# Fitting a minibinder to a Schlafen AlbA-2 domain

The surface covered by this binder is made largely of loops, where an exposed tyrosine and a hydrophobic patch lie among positively charged side chains. It belongs to a Schlafen AlbA-2 domain-containing protein from an unclassified Brachybacterium. Every structure and binding effect described here is predicted by computer, and none has been measured at the bench.

Target sequence, possibly one domain of the protein: METQELVDDLRRRGVETTRVELKAAAGGLPKSTVETLSAFANARGGTLLLDIDNDLRPVDADVEALRDALSRMASTDLVPPLRGEIDIEVIDGKHRIVRFDVPEVPLEDKPCYVSTRGRYHGSFIRSGEGDHRLTRR

Starting binder, 66 residues: MSILEKLAEENNEVEPDENMIEDYKKVLKFAKKIGISEEELNKLPPSAFWALIIIRARLEELEKNQ

Co-folded model of the target and the binder:
Amino acid sequence: METQELVDDLRRRGVETTRVELKAAAGGLPKSTVETLSAFANARGGTLLLDIDNDLRPVDADVEALRDALSRMASTDLVPPLRGEIDIEVIDGKHRIVRFDVPEVPLEDKPCYVSTRGRYHGSFIRSGEGDHRLTRR
Amino acid sequence: MSILEKLAEENNEVEPDENMIEDYKKVLKFAKKIGISEEELNKLPPSAFWALIIIRARLEELEKNQ
Repeated sequence: METQELVDDLRRRGVETTRVELKAAAGGLPKSTVETLSAFANARGGTLLLDIDNDLRPVDADVEALRDALSRMASTDLVPPLRGEIDIEVIDGKHRIVRFDVPEVPLEDKPCYVSTRGRYHGSFIRSGEGDHRLTRR
Repeated sequence: MSILEKLAEENNEVEPDENMIEDYKKVLKFAKKIGISEEELNKLPPSAFWALIIIRARLEELEKNQ
């Protein structure tokens, strides 16, 4: 789905799906984003949008810095590292946001976990509208 | 070596902690529901534990979306 169509659809239906996460990231990429990446990878994948808040309003942060930080996080902070392009997209004719379609990793590679925390403490899964530790369920 | 001991070893711990023990009990309960005995479970590699915990989590999500 094209990014403008996705944002328009979310504005119409609301952000209550377990498969789209929005992070304003006005102060930079939150460290908790790595938990979101793990959670999507262990579940059914999903779409992460940065520089847009939960009211679907663009924030006008430094999208190149956000893209670069997200790319480093996806490639270095998770085992296995996540594949995929992280794109800067234009919405509403002028506002720039970051989009990452996070893949589901194959079952044999699950759990995808935060490398510094180890497999047991660093594995997350998407349930409902939030990310949860895999082992606490 | 049991799955529980292997999990502790993977996590660089001498002994399983309370959370690992509780998670093992949940996985074992699920395994028994699908016909896997405790003896059979403990003959499998640690990857079986992780597969079972993921499958259980996926089934719970599917049931919530009904």

At the outset, binder helices 1 and 2 meet the target loop carrying R119, Y120 and H121. Binder helix 4 lays W50, I53, I54 and A57 across the patch around target P111, I125 and L134. Each candidate is made from the best design so far, the incumbent, and compared with it.

## N11F+N19K+D23L

What happens when three polar residues in helices 1 and 2 change together? Predicted binding falls sharply. Binder N11 hydrogen-bonds to target H121, and N19 and D23 to target Y120. Phenylalanine and leucine side chains cannot form such bonds, a plausible cost, but the candidate cannot be placed reliably on the target.

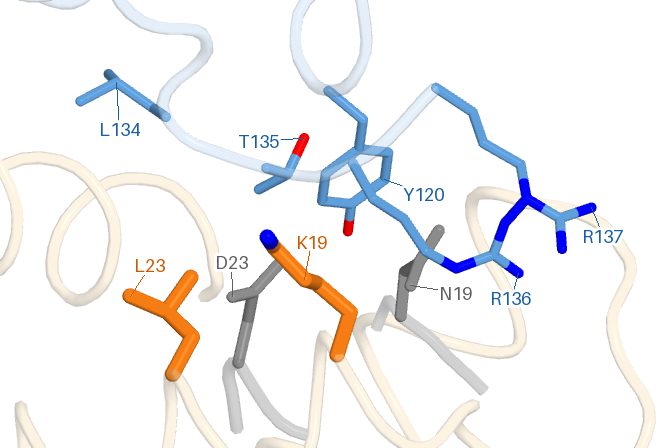
D23L and N19K near target Y120, T135 and R136, with old side chains gray, new ones orange and target residues blue. Each close-up shows one of several predicted models, with close polar atoms joined by dashes; some don't hold up in repeat predictions, and the text doesn't count them.

## W50Q+R56L+R58Y

How does helix 4 fare with glutamine, leucine and tyrosine? Predicted binding is greatly reduced, and the new contacts are uncertain. The incumbent's W50 nestles among target P111, R119, Y120, L134 and T135, while its R58 forms a salt bridge with target E104. Losing either the ring or the charge could be responsible.

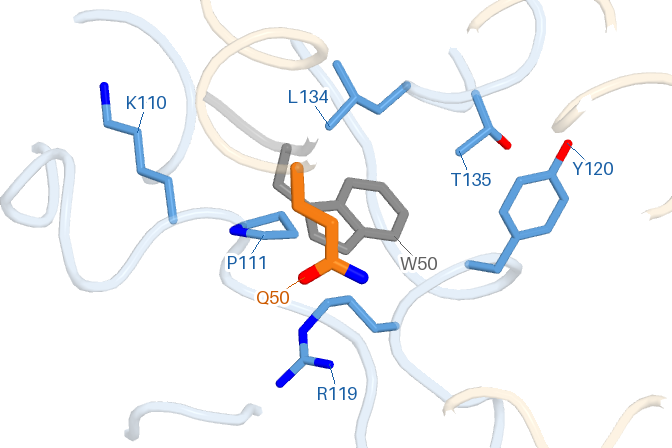
W50Q laid onto the earlier pose, among target P111, R119, Y120 and L134.

## E10Y+N19Q

What about tyrosine in helix 1 and a longer amide in helix 2? The pair reduces predicted binding. Tyrosine cannot reproduce the salt bridge from binder E10 to target R119, and glutamine may fit differently against target Y120, though no dependable structure shows this.

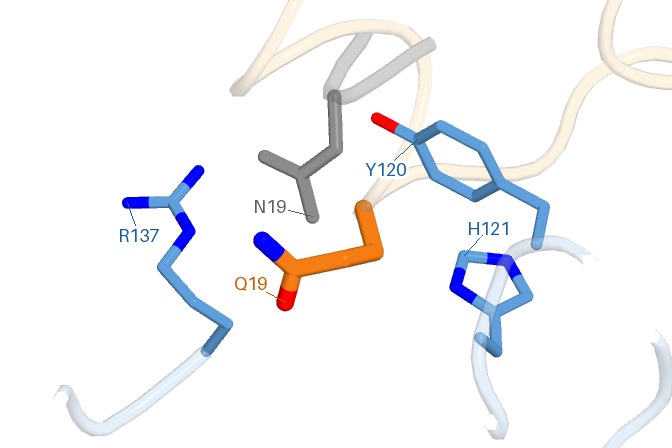
N19Q beside target Y120, H121 and R137.

## R56Y+E61T+K64V

Does it matter if the end of helix 4 sheds three charges? Predicted binding drops steeply, with no trustworthy placement. In the incumbent, R56 has no steady target partner and K64 only grazes target S127. Suspicion therefore falls on losing E61, which hydrogen-bonds to the backbone of target G128, although the helix itself might also suffer.

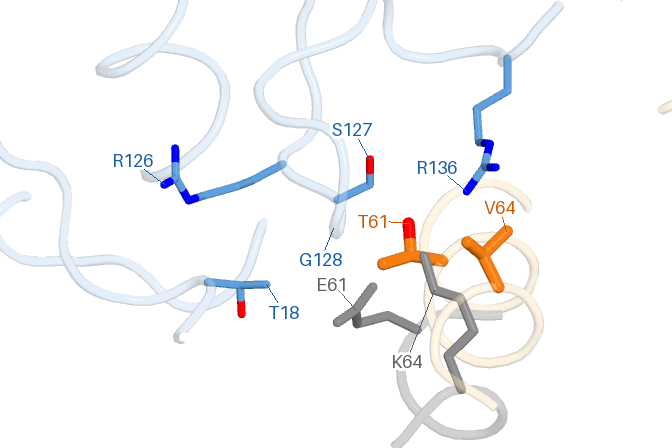
E61T and K64V near target R126, S127 and G128.

## N11G+D23W

What comes of shrinking position 11 while enlarging 23? Predicted binding is reduced. Glycine has no side chain to reach target H121, and tryptophan lacks the carboxylate that bonds to target Y120. With the binding geometry unresolved, either loss might count.

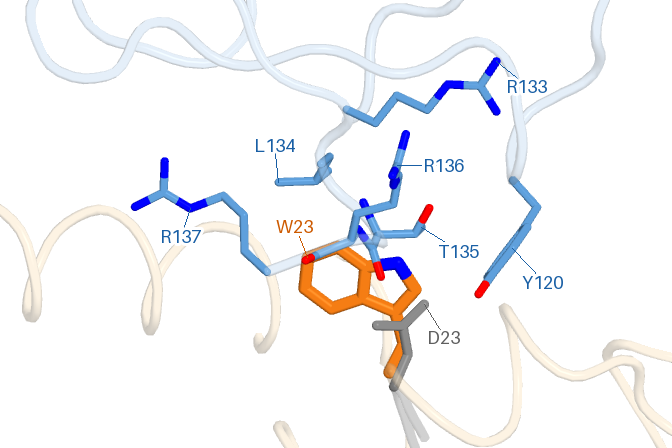
D23W laid onto the earlier pose, near target Y120, T135 and R136.

## I54G+E61T

How do two smaller residues serve helix 4? They greatly reduce predicted binding and leave the complex poorly defined. Glycine removes the side chain resting against target K110 and L134 and tends to loosen helices. Threonine may be too short to reach target G128.

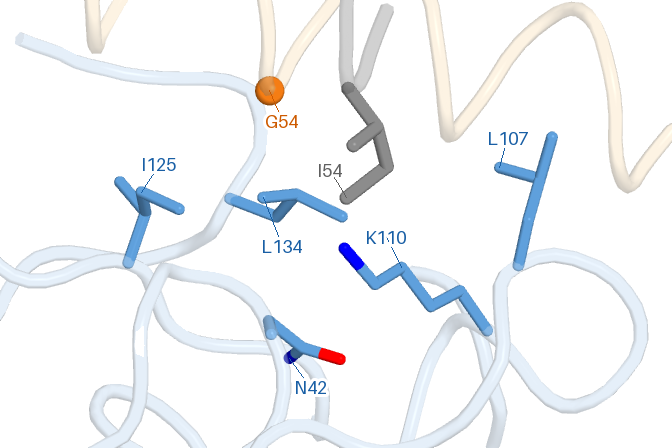
I54G facing target K110, I125 and L134.

## I54V+E61Y

And if the same positions take valine and tyrosine? Predicted binding is again reduced, though less severely. Valine keeps most of the hydrophobic bulk facing target L134, while tyrosine replaces the acid bonded to target G128. No reliable arrangement emerges to separate their effects.

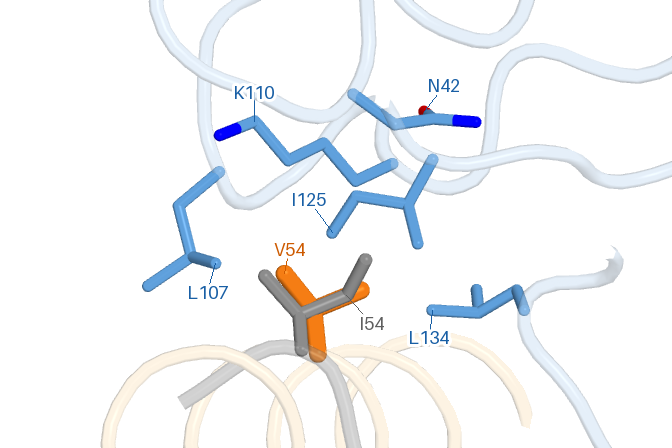
I54V facing target K110, I125 and L134.

## N11Q+I54S

What does a longer amide at 11 do alongside serine at 54? Predicted binding improves greatly, and this candidate becomes the incumbent. Binder Q11 lies against target G118, Y120 and H121, replacing the hydrogen bond of N11 with broader contact. Binder S54 gives up isoleucine's packing and only brushes target L107 and K110.

Elsewhere, binder N19 gains a hydrogen bond to target R136, and binder D23 one to target T135. The gain plausibly comes from helices 1 and 2 settling into place, but neither mutation is tested alone.

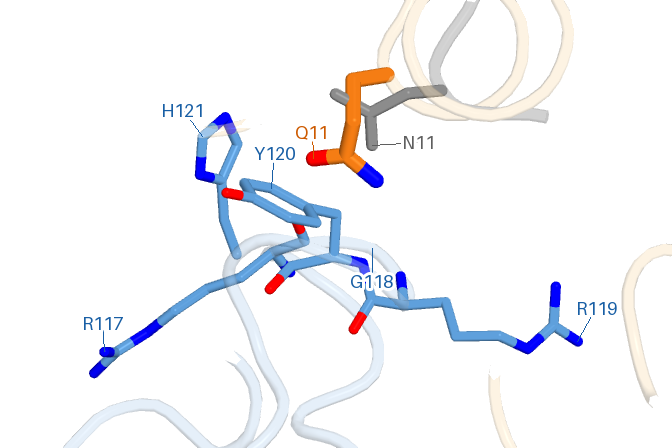
N11Q beside target G118, Y120 and H121.

## D23L+W50F

What follows from leucine in helix 2 and a smaller ring in helix 4? A large reduction in predicted binding. Binder F50 keeps tryptophan's partners. Binder L23 still touches target Y120 and T135, but loses aspartate's hydrogen bonds to them and its salt bridge to target R136. Binder N19 also lets go of R136, so the broken polar network looks the likelier cause.

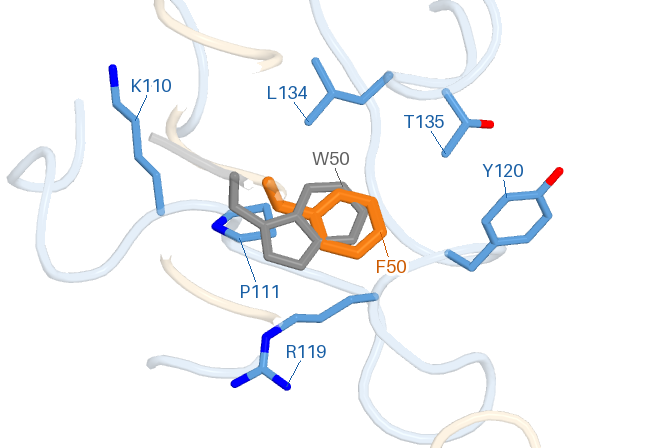
W50F among target P111, R119, Y120 and T135.

## W50F+A57H

Suppose that phenylalanine comes with histidine at 57 instead? Predicted binding improves, and both mutations are carried forward. Binder F50 stays against target P111, R119 and Y120, though it leaves T135. Where A57 only skims target I125 and R137, H57 presses against both and hydrogen-bonds to the backbone of target L134. Its added reach may outweigh the loss of binder N19's bond to target R136.

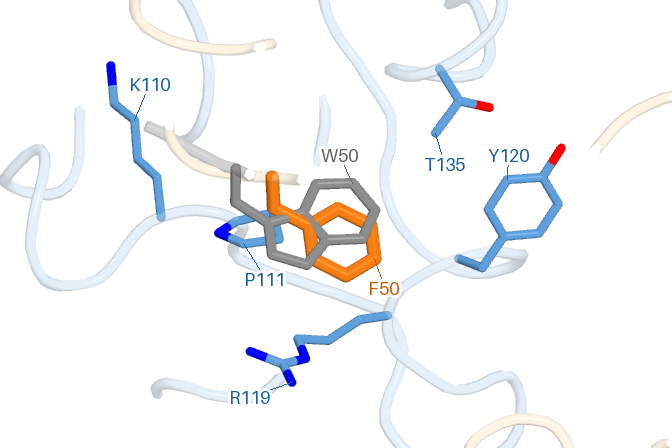
W50F with target P111, R119 and Y120.

## Q11F+R58H

How do rings suit positions 11 and 58? Predicted binding is much reduced, with no clear docking geometry. Histidine is shorter than arginine and mostly neutral, so it probably forfeits the salt bridge to target E104. Phenylalanine also replaces the flexible amide beside target Y120 and H121.

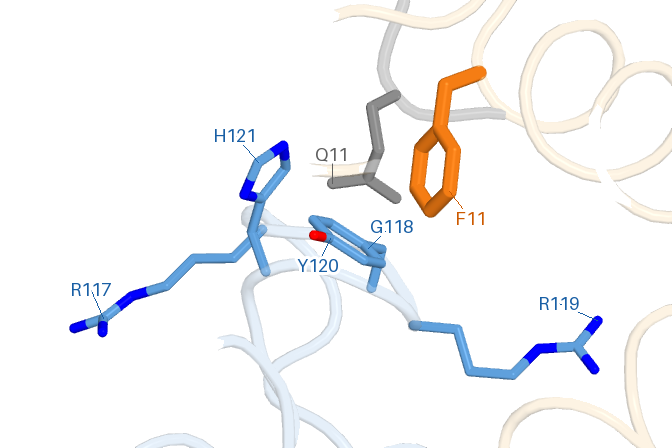
Q11F beside target G118, Y120 and H121.

## Q11S+H57F

What if 11 shortens and the ring at 57 turns nonpolar? Predicted binding declines. Binder S11 scarcely reaches target Y120 and H121. Binder F57 retains target I125 but loses R137 and, lacking ring nitrogens, the hydrogen bond to the L134 backbone. Both mutations may contribute.

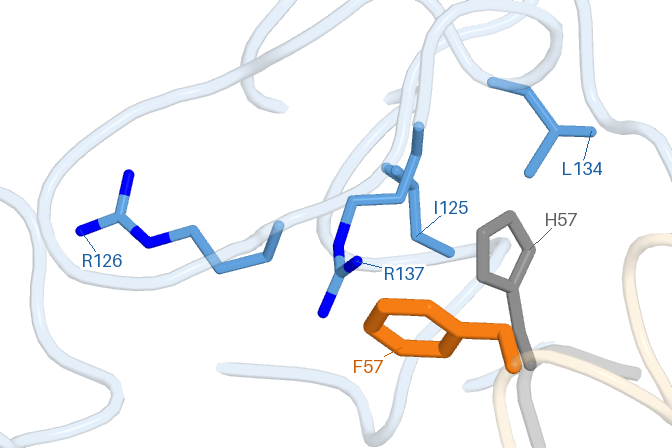
H57F near target I125, L134 and R137.

## Q11R+R58E

What is the effect of adding a charge at 11 and reversing the one at 58? Predicted binding is sharply reduced. The candidate's position is uncertain, but repulsion is plausible at both sites: binder E58 would face target E104, and binder R11 would approach the loop bearing target R119.

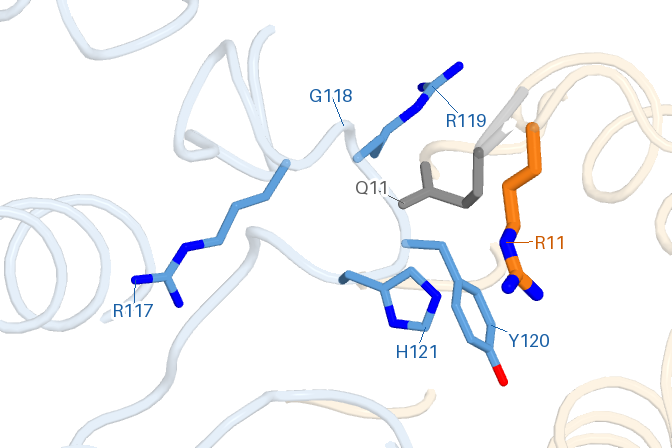
Q11R near target R117, R119, Y120 and H121.

## K26M+F50R

How does the binder respond to methionine at 26 and arginine at 50? Predicted binding falls far below the incumbent's, and no credible complex emerges. Binder K26, in helix 2, only just meets target R136, whereas F50 is well engaged. Arginine there would put a positive charge against target P111 and R119, probably the larger penalty.

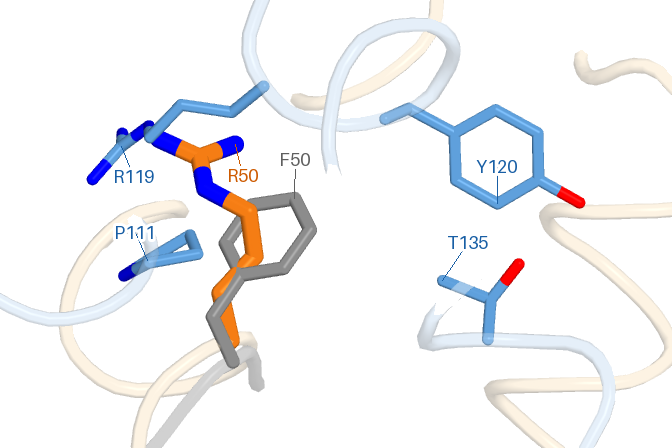
F50R laid onto the earlier pose, among target P111, R119 and Y120.

## L7I+D23Y+S54I

What do isoleucines at 7 and 54 bring alongside tyrosine at 23? Predicted binding is improved, making this the incumbent. Binder I54 fills space that serine leaves open, contacting target N42, K110, P111, I125 and L134. Binder Y23 gives up aspartate's bonds to target Y120 and T135, but lies along T135 and R136 and hydrogen-bonds to the R136 backbone.

Target Y120 gains a hydrogen bond from binder D17 and a faint touch from I7 in helix 1. Some helix 4 contacts disappear, including binder R56's bond to the backbone of target R137. The credit cannot be divided among the mutations.

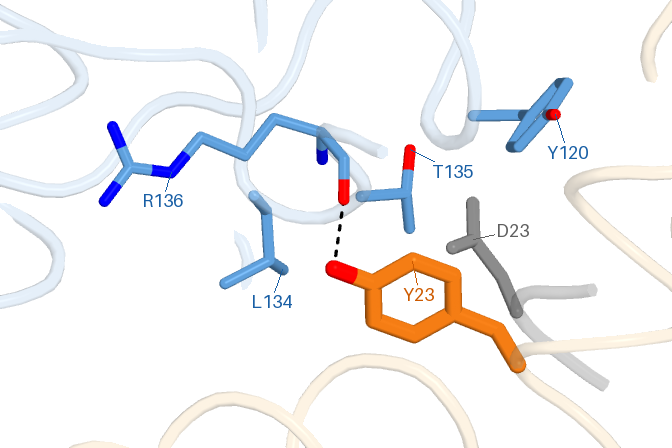
D23Y near target Y120, T135 and R136.

## D17E+Y23H

What happens with a longer acid in the binder's loop and a smaller ring at 23? Predicted binding is heavily reduced. Glutamate may misalign the hydrogen bond to target Y120, and histidine may fall short of the target R136 backbone. Both ideas remain conjecture without a well-defined complex.

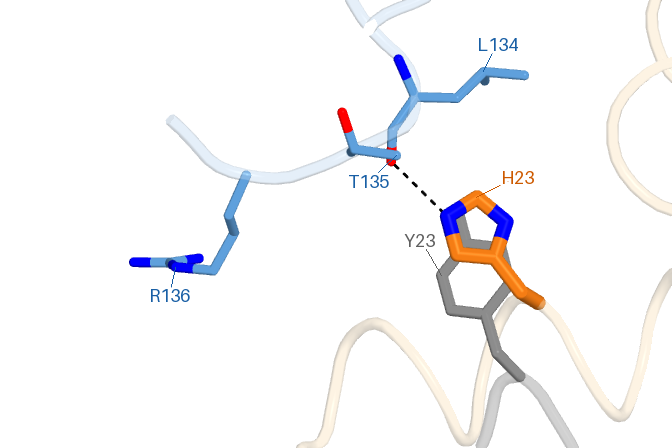
Y23H beside target L134, T135 and R136.

## E10M+D17Y+F50M

How do methionines at 10 and 50 fare with tyrosine at 17? They cause a large drop in predicted binding, leaving the placement in doubt. The mutations remove the acids paired with target R119 and Y120, along with the ring that touches both, so that target loop probably loses support from several sides.

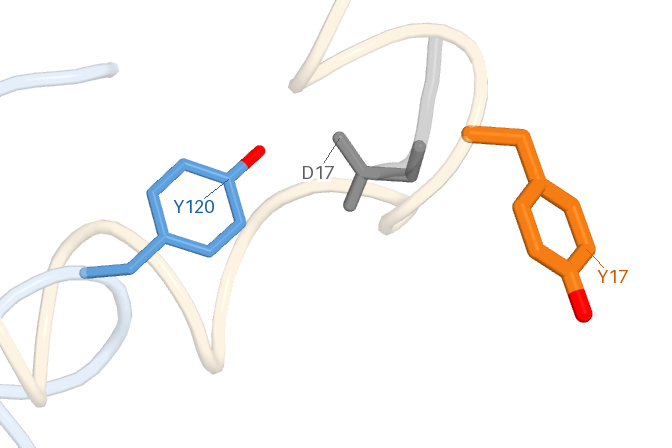
D17Y laid onto the earlier pose, beside target Y120.

## The resulting design and what the target favors

The best design is the L7I+D23Y+S54I candidate. With position 54 back to isoleucine, it differs from the start by L7I+N11Q+D23Y+W50F+A57H. Its predicted binding is greatly improved over the start, and its interface is modelled with confidence.

Final sequence: MSILEKIAEEQNEVEPDENMIEYYKKVLKFAKKIGISEEELNKLPPSAFFALIIIRHRLEELEKNQ

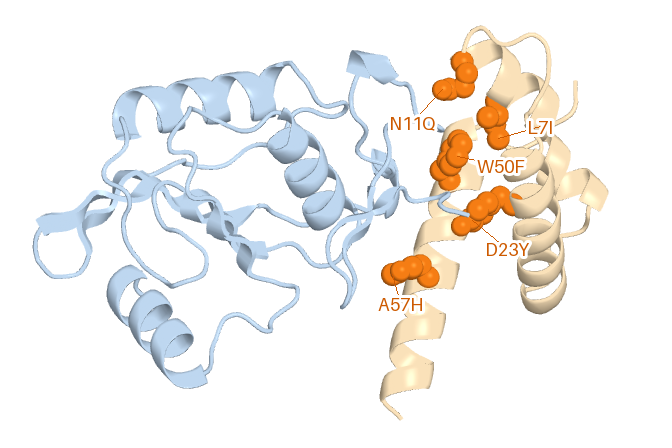
The whole final complex, with the target pale blue, the binder pale orange and side chains that differ from the start as orange spheres.

The predictions favor a binder that surrounds the target's R119, Y120 and H121 with polar partners: glutamate at binder position 10, glutamine at 11, aspartate at 17 and asparagine at 19. At 23, they favor aspartate or tyrosine, which can hydrogen-bond to target T135 or R136.

Along helix 4, they favor an aromatic ring at 50, histidine at 57 against target I125, and arginine at 58 to pair with target E104. Isoleucine at 54 covers the hydrophobic patch, although serine also appears in an improved candidate.

The predictions argue against leucine at 23, a nonaromatic residue at 50, and replacing binder E10, D17, R58 or E61. Because every candidate combines mutations, these preferences are inferred from combinations and may depend on the neighboring residues.